# Tuning a minibinder against a Streptomyces peptidase

The binder covers a surface made mostly of loops and short stretches of strand on a peptidase from an unclassified Streptomyces. Exposed backbone, small polar side chains, prolines and tyrosines make up much of this patch.

Target sequence, possibly a single domain of the enzyme: MGEMQMSRYPVAPGCELNVRSGPGTGYAVVDVLPQGATVPVNCQTPGTTVSGPYGTSNIWDNIGNGRFVSDAYVKTGSDGYVAARCG

Starting binder, 70 residues: GPGGASGMTVEQQKEFLRRMIAALAEKPDDPEFAELYRRFRELYEALERASPAAREPIYEEIRRVPREHN

Here is the predicted structure of the unmutated complex.
């Protein structure tokens, strides 16, 4: 009866953000999000450390279909995890 | 104003750069972070020098340089 709720968060304004096939900068770039895009965060997992406008973080956000972005560029309002761990 | 409808103001762009510079300074011994730190410092200084007519190429670079690391 109730609607399924999924939090969406904005990507940092001012820059483009790579979407990768895994949780790290060693994984292939499979897409690019424009500034101001919003993403769902389905689950989160540690990976490559990245510095972004929201701090330095090793957290990567799964945004669906095996697609990952660095949490350092996603405005979740938290330094930590805001969704379940992946896996 | 008009800038709000189409994109970021110059002051919003400077704030993005300040945040990047501060985050990158946390890892001063990492060569990749040090290189990006220098590049963002250079972009900030270029933006401060630029007349309004010369800003768009700098904005384009600000949008793209993070992709080398993210």
């Amino acid at each position: 009866m109730g609607e399924m709720q999924m939090s969406r968060y904005p990507v940092a304004p001012g820059c483009e953000l790579n979407v990768r096939s895994g949780p790290g900068t060693g994984y292939a770039v499979v897409d690019v999000l424009p500034q101001g895009a919003t993403v769902p965060v389905n689950c989160q997992t540690p990976g490559t450390t990245v510095s972004g406008p929201y701090g330095t973080s090793n957290i990567w956000d799964n945004i669906g279909n095996g697609r990952f972005v660095s949490d350092a560029y996603v405005k979740t309002g938290s330094d930590g995890y805001v969704a379940a761990r992946c896996g | 104003g008009p800038g709000g409808a189409s994109g970021m103001t110059v002051e919003q762009q400077k704030e993005f750069l300040r945040r990047m510079i501060a985050a990158l300074a946390e890892k001063p011994d990492d060569p990749e972070f040090a290189e990006l730190y220098r590049r963002f410092r250079e972009l900030y200084e270029a933006l401060e020098r630029a007349s309004p007519a010369a800003r768009e190429p700098i904005y384009e670079e600000i949008r793209r340089v993070p992709r080398e690391h993210n």

The binder's first helix lies along the target's Ser51–Thr56 loop, with binder Phe16 and Met20 against target Pro53. Its third helix and tail follow the target from Cys15 to Arg20 and reach Tyr73.

All structures and binding changes here are computed, and none is measured. Each design is built on the baseline, the best design so far, and compared with it.

## R67N+N70K

Predicted binding is greatly reduced by R67N+N70K. In the baseline, binder Arg67 forms a salt bridge with target Glu16, while binder Asn70 hydrogen-bonds to the backbone of target Glu16 and Asn18. The variant cannot be placed reliably, so its contacts are unknown. Disturbing both polar residues at once may unmoor the tail.

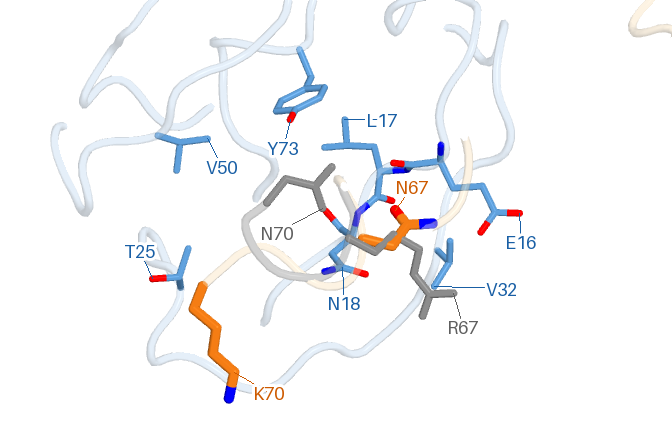
R67N+N70K laid onto the earlier pose near target Glu16, Asn18 and Tyr73, with old side chains gray, new ones orange and target residues blue. Only one of the repeated predictions is pictured each time, with dashes for its possible hydrogen bonds; a bond that most other predictions lack is treated as absent in the text.

## A23G+R63L

A23G+R63L is computed to be unfavorable. Glycine at binder position 23 keeps the backbone hydrogen bond to target Thr56 but loses alanine's contact with target Gly55, and its flexibility may loosen the helix. Binder Leu63 touches target Gly14 and Cys15 but lacks the backbone bond that Arg63 makes to target Glu16. Either change could be responsible.

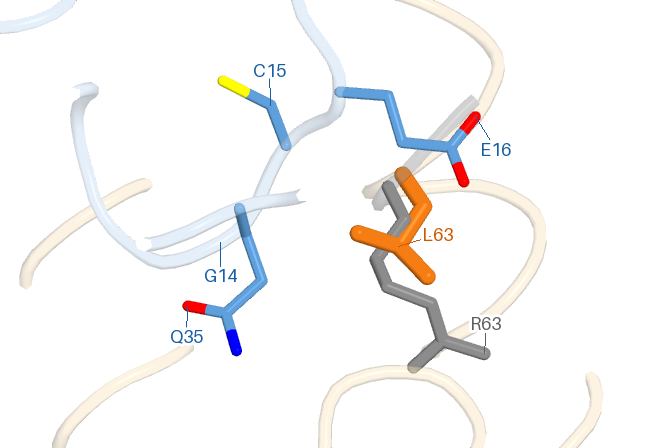
R63L beside target Gly14, Cys15 and Glu16.

## R19M+A23S

With R19M+A23S, predicted binding is improved. Both sit in the first helix. Binder Met19 retains arginine's contact with target Pro53 and adds Tyr54. Binder Ser23 keeps alanine's contacts and gains hydrogen bonds to the backbone of target Gly52 and Gly55. A small hydroxyl plausibly suits a loop whose glycines leave the backbone accessible, though the pair shares the credit. This design becomes the baseline.

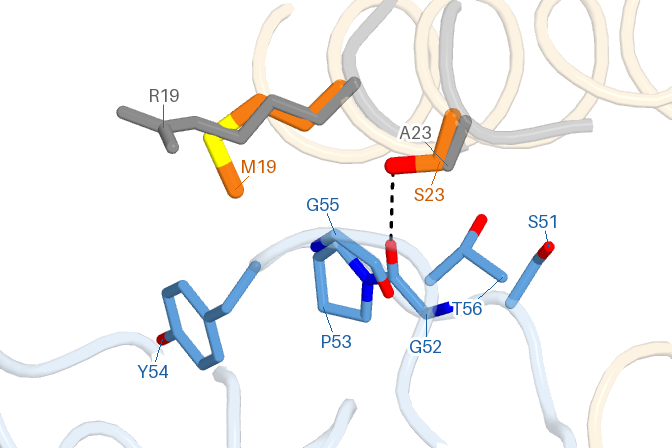
R19M+A23S along the target loop containing Gly52, Pro53, Tyr54 and Gly55.

## F16Y+P52A

Predicted binding is reduced with F16Y+P52A. Binder Phe16 rests against target Gly14, Cys15 and Pro53, whereas tyrosine keeps only Pro53. The added hydroxyl may fit poorly in this largely nonpolar spot. Binder position 52, in the third helix, makes no lasting target contact as proline or alanine, although an indirect effect remains possible.

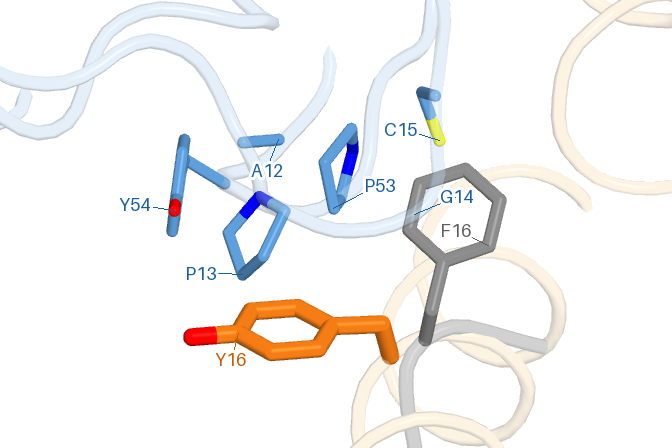
F16Y among target Gly14, Cys15 and Pro53.

## K27N+R63V

K27N+R63V leaves predicted binding essentially unchanged. In the loop after the first helix, binder Asn27 hydrogen-bonds to target Thr56, which lysine simply leans on. Binder Val63 touches target Cys15 and Glu16 without arginine's backbone bond, suggesting that this bond is dispensable. The baseline stays.

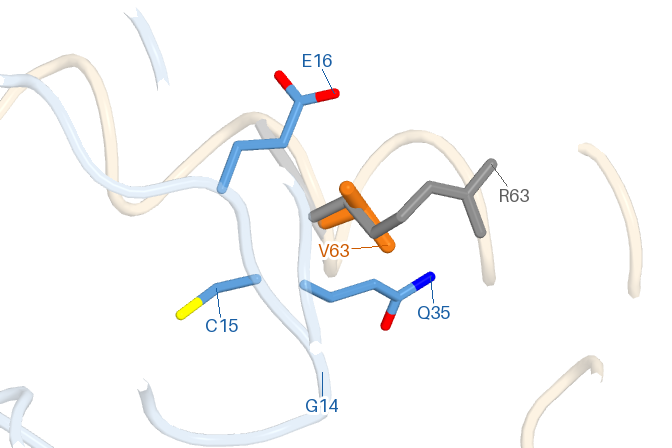
R63V next to target Cys15 and Glu16.

## K27S+R67K

K27S+R67K is computed to be about neutral. Binder Ser27 lets go of target Thr56. Binder Lys67 gives up arginine's contact with target Val32 and some bonding to Asn18, but preserves the Glu16 salt bridge and the backbone bond to Asn18. Positive charge may matter more here than arginine's shape. Neither mutation is kept.

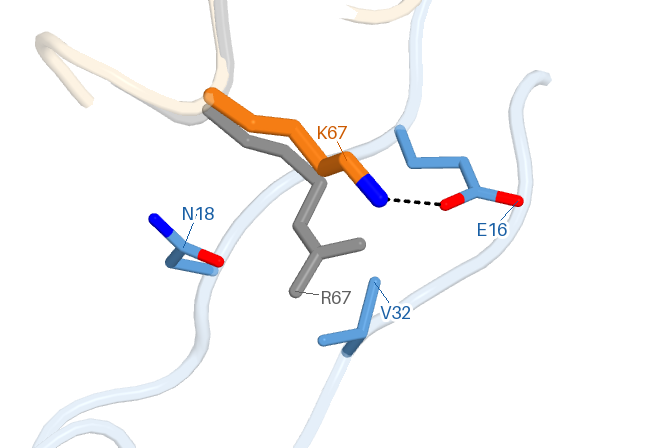
R67K near target Glu16, Asn18 and Val32.

## M8V+M19K

Predicted binding is little changed by M8V+M19K, and the baseline stands. Valine at binder loop position 8 loses target Pro13 and Gly14, retaining Gln35. Binder Lys19 keeps target Pro53 but drops Tyr54. Elsewhere, binder Gln13 gains a hydrogen bond to the backbone of target Gly14, which may offset these losses.

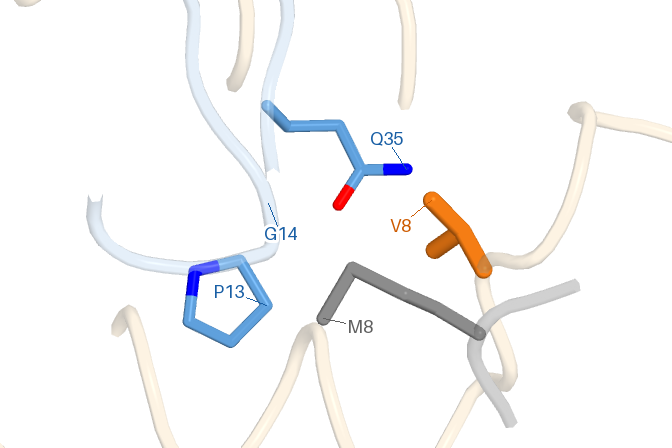
M8V near target Pro13, Gly14 and Gln35.

## F33N+R67N

For F33N+R67N, the computed effect is unfavorable. In the second helix, binder Phe33 only grazes the target, and asparagine there forms a hydrogen bond to target Ser51. Binder Asn67 hydrogen-bonds to target Glu16 but cannot form a salt bridge, and binder Ser23 loses its bond to target Thr56. Given that Lys67 is tolerated, the missing charge is a plausible cause, though removing the Phe33 ring may contribute.

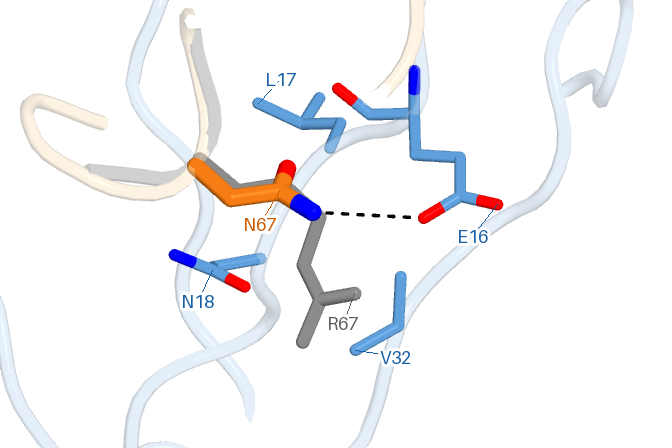
R67N facing target Glu16 and Asn18.

## L24K+R64E

L24K+R64E sharply reduces predicted binding. In the baseline, binder Leu24 lies against target Ser51, and binder Arg64 brushes target Glu16. The variant has no trustworthy pose to inspect. Lysine may place a charge where there is little room, or glutamate may repel target Glu16.

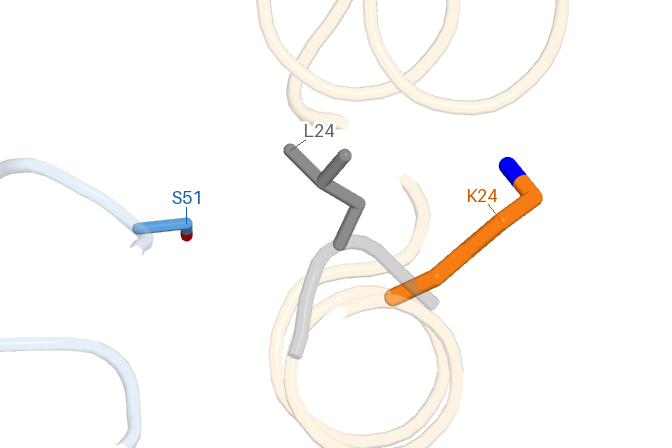
L24K laid onto the earlier pose beside target Ser51.

## R63H+P66E

Predicted binding is about the same with R63H+P66E. In the third helix, binder His63 hydrogen-bonds to the backbone of target Gly14, while binder Glu66 trades proline's contact with target Tyr73 for a backbone bond to target Glu16. Meanwhile, binder Met20 loses target Tyr73 and binder Arg67 loses some bonding to target Asn18. Gains and losses appear to cancel, and the baseline remains.

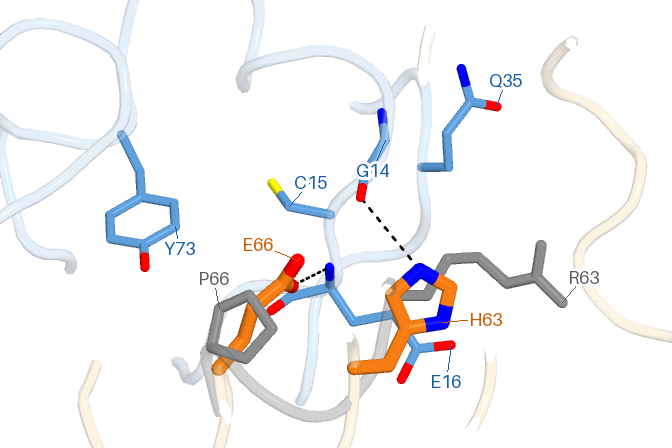
R63H+P66E near target Gly14, Cys15, Glu16 and Tyr73.

## R63H+R64M

R63H+R64M also leaves predicted binding broadly unchanged. Here binder His63 merely touches target Gly14, and binder Met64 loses arginine's faint contact with target Glu16. Neither arginine seems essential, but the replacements offer no computed advantage and are not carried forward.

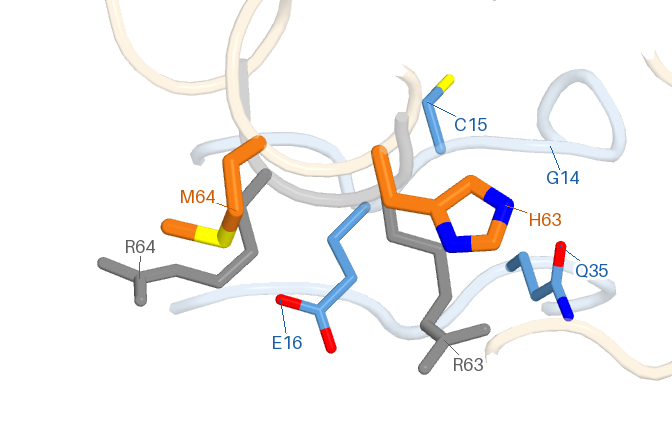
R63H+R64M beside target Gly14, Cys15 and Glu16.

## L24A+E32R

L24A+E32R is computed to be favorable. Binder Ala24 replaces leucine's side-chain contact with a backbone hydrogen bond to target Ser51. Binder Arg32 reaches from the second helix to the backbone of target Thr49, where glutamate makes no lasting contact. Binder Phe33 also settles against target Thr49 and Val50, and binder Glu26 bonds to the backbone of target Thr56. The smaller residue may let the helices approach the loop, but neither mutation is isolated. Both enter the baseline.

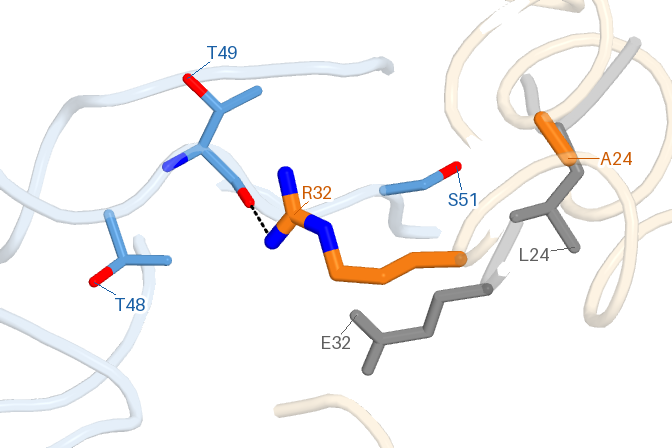
L24A+E32R near target Thr49 and Ser51.

## F16A+L36W

Predicted binding is heavily reduced by F16A+L36W. Binder Ala16 loses the ring's contacts with target Cys15 and Pro53 and only skims Pro13. In the second helix, binder Trp36 makes no lasting target contact, where leucine grazes Ser51. Binder Met20 shifts off target Gly52 and Tyr73, and binder Arg32 releases target Thr49. A cavity at one position and crowding at the other could both distort the interface.

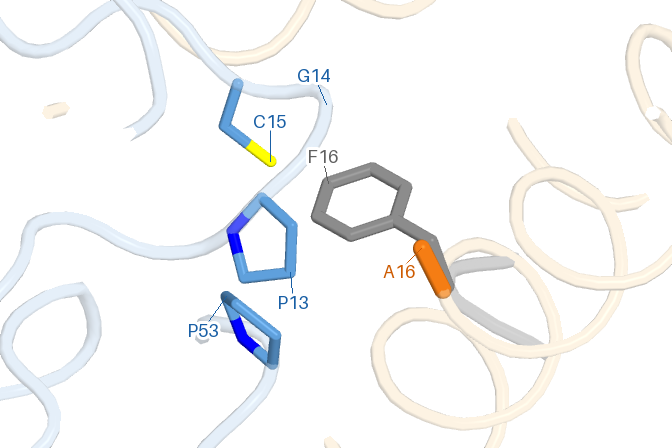
F16A near target Pro13, Cys15 and Pro53.

## A5V+L36F

The pair A5V+L36F reduces predicted binding. Binder Val5, near the start of the chain, loses alanine's slight contact with target Gln35, while binder Phe36 meets target Ser51 more fully than leucine does. These contacts do not explain the decline.

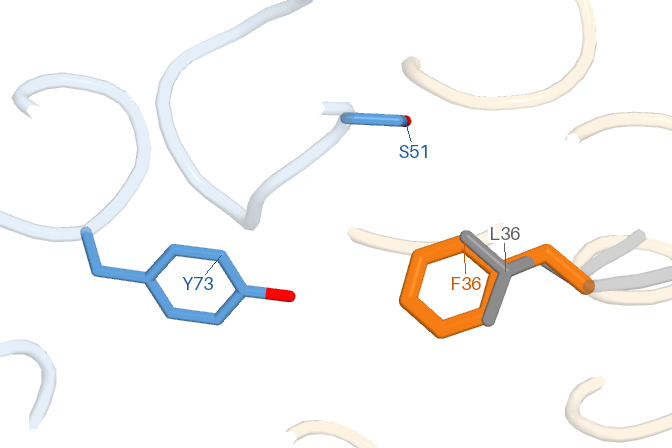
L36F near target Ser51 and Tyr73.

## A24V+K27R

A24V+K27R comes out unfavorable in the computation. Binder Val24 loses the backbone bond to target Ser51, and binder Arg27 does not hold lysine's contact with target Thr56. Binder Phe33 leaves target Thr49 and Val50, and binder Glu26 loses its bond to the Thr56 backbone. Much of what L24A+E32R gained is undone, consistent with extra bulk at position 24 holding the helix away.

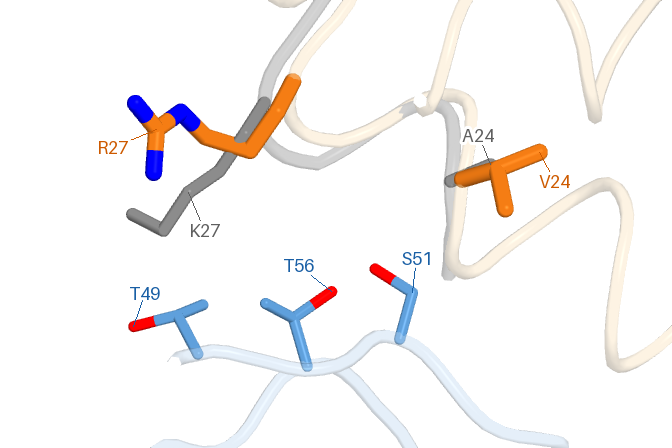
A24V+K27R near target Thr49, Ser51 and Thr56.

## F16N+I62L

With F16N+I62L, predicted binding is reduced. Binder Asn16 hydrogen-bonds to the backbone of target Pro13 but abandons Cys15 and Pro53, and binder Met20 loses target Gly52. Binder position 62 stays at the fringe near target Gly14 with either side chain. The new polar bond seems a poor substitute for the ring's nonpolar surface.

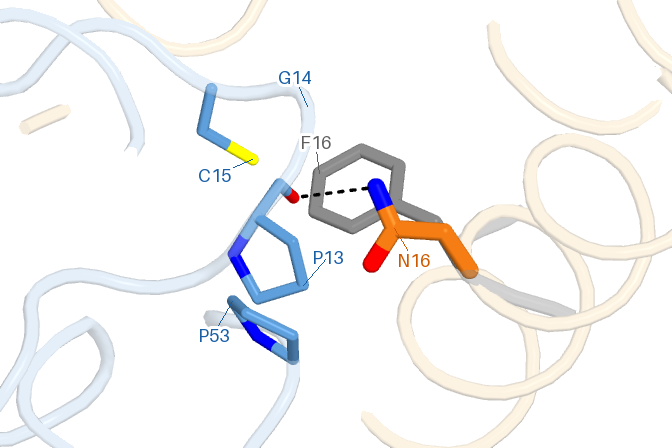
F16N among target Pro13, Cys15 and Pro53.

## P66A+N70Q

P66A+N70Q improves predicted binding. Binder Ala66 touches target Cys15 and Tyr73 more lightly than proline. Binder Gln70 loses asparagine's bond to the target Asn18 side chain but keeps the bonds to the Glu16 and Asn18 backbone and to Arg20, plus contact with Leu17 and Tyr73. Binder Gln13 and Phe16 both gain contact with target Gly14. The local contacts do not explain the gain; removing a helical proline may let the binder sit better. Both mutations are kept.

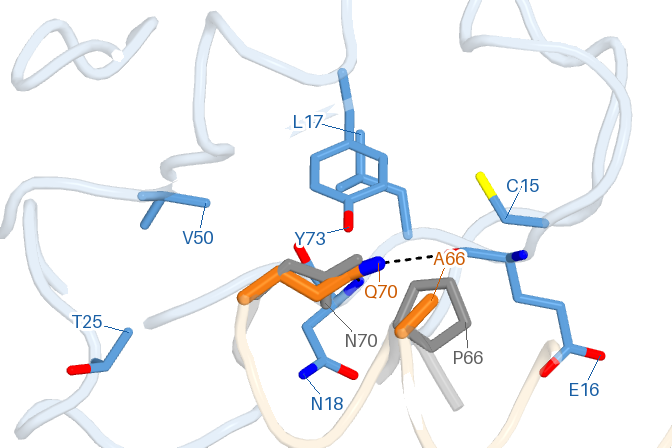
P66A+N70Q near target Cys15, Glu16, Leu17, Asn18 and Tyr73.

## The resulting binder

The best design combines R19M+A23S+L24A+E32R+P66A+N70Q. Its interface is modelled with confidence, and predicted binding is greatly improved over the start.

Final sequence: GPGGASGMTVEQQKEFLRMMIASAAEKPDDPRFAELYRRFRELYEALERASPAAREPIYEEIRRVAREHQ

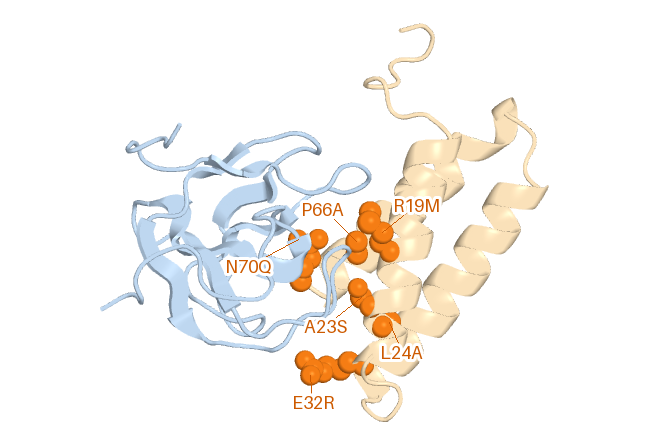
The whole final complex, with the target pale blue, the binder pale orange and side chains that differ from the start as orange spheres.

## What this target wants from a binder

Over target Cys15, Pro53 and Tyr73, the predictions favor a nonpolar centre built on binder Phe16, with Met20 alongside. Designs carrying tyrosine, alanine or asparagine at position 16 all fare worse.

Along the target's Thr49–Thr56 loop, they favor small residues in the first helix, Ser23 and Ala24, together with a long hydrogen-bond donor at binder position 32 and Phe33 beside it. Near target Glu16 and Asn18, they favor arginine or lysine at binder position 67 and an amide at 70, with Gln70 and Ala66 the preferred pairing. Binder positions 8, 19, 27 and 63 appear more forgiving.

The predictions argue against glycine at binder position 23, valine or lysine at 24, aromatic rings at 36, glutamate at 64 and loss of the positive charge at 67. Every mutation was tested with a partner, so these preferences are inferences from paired changes.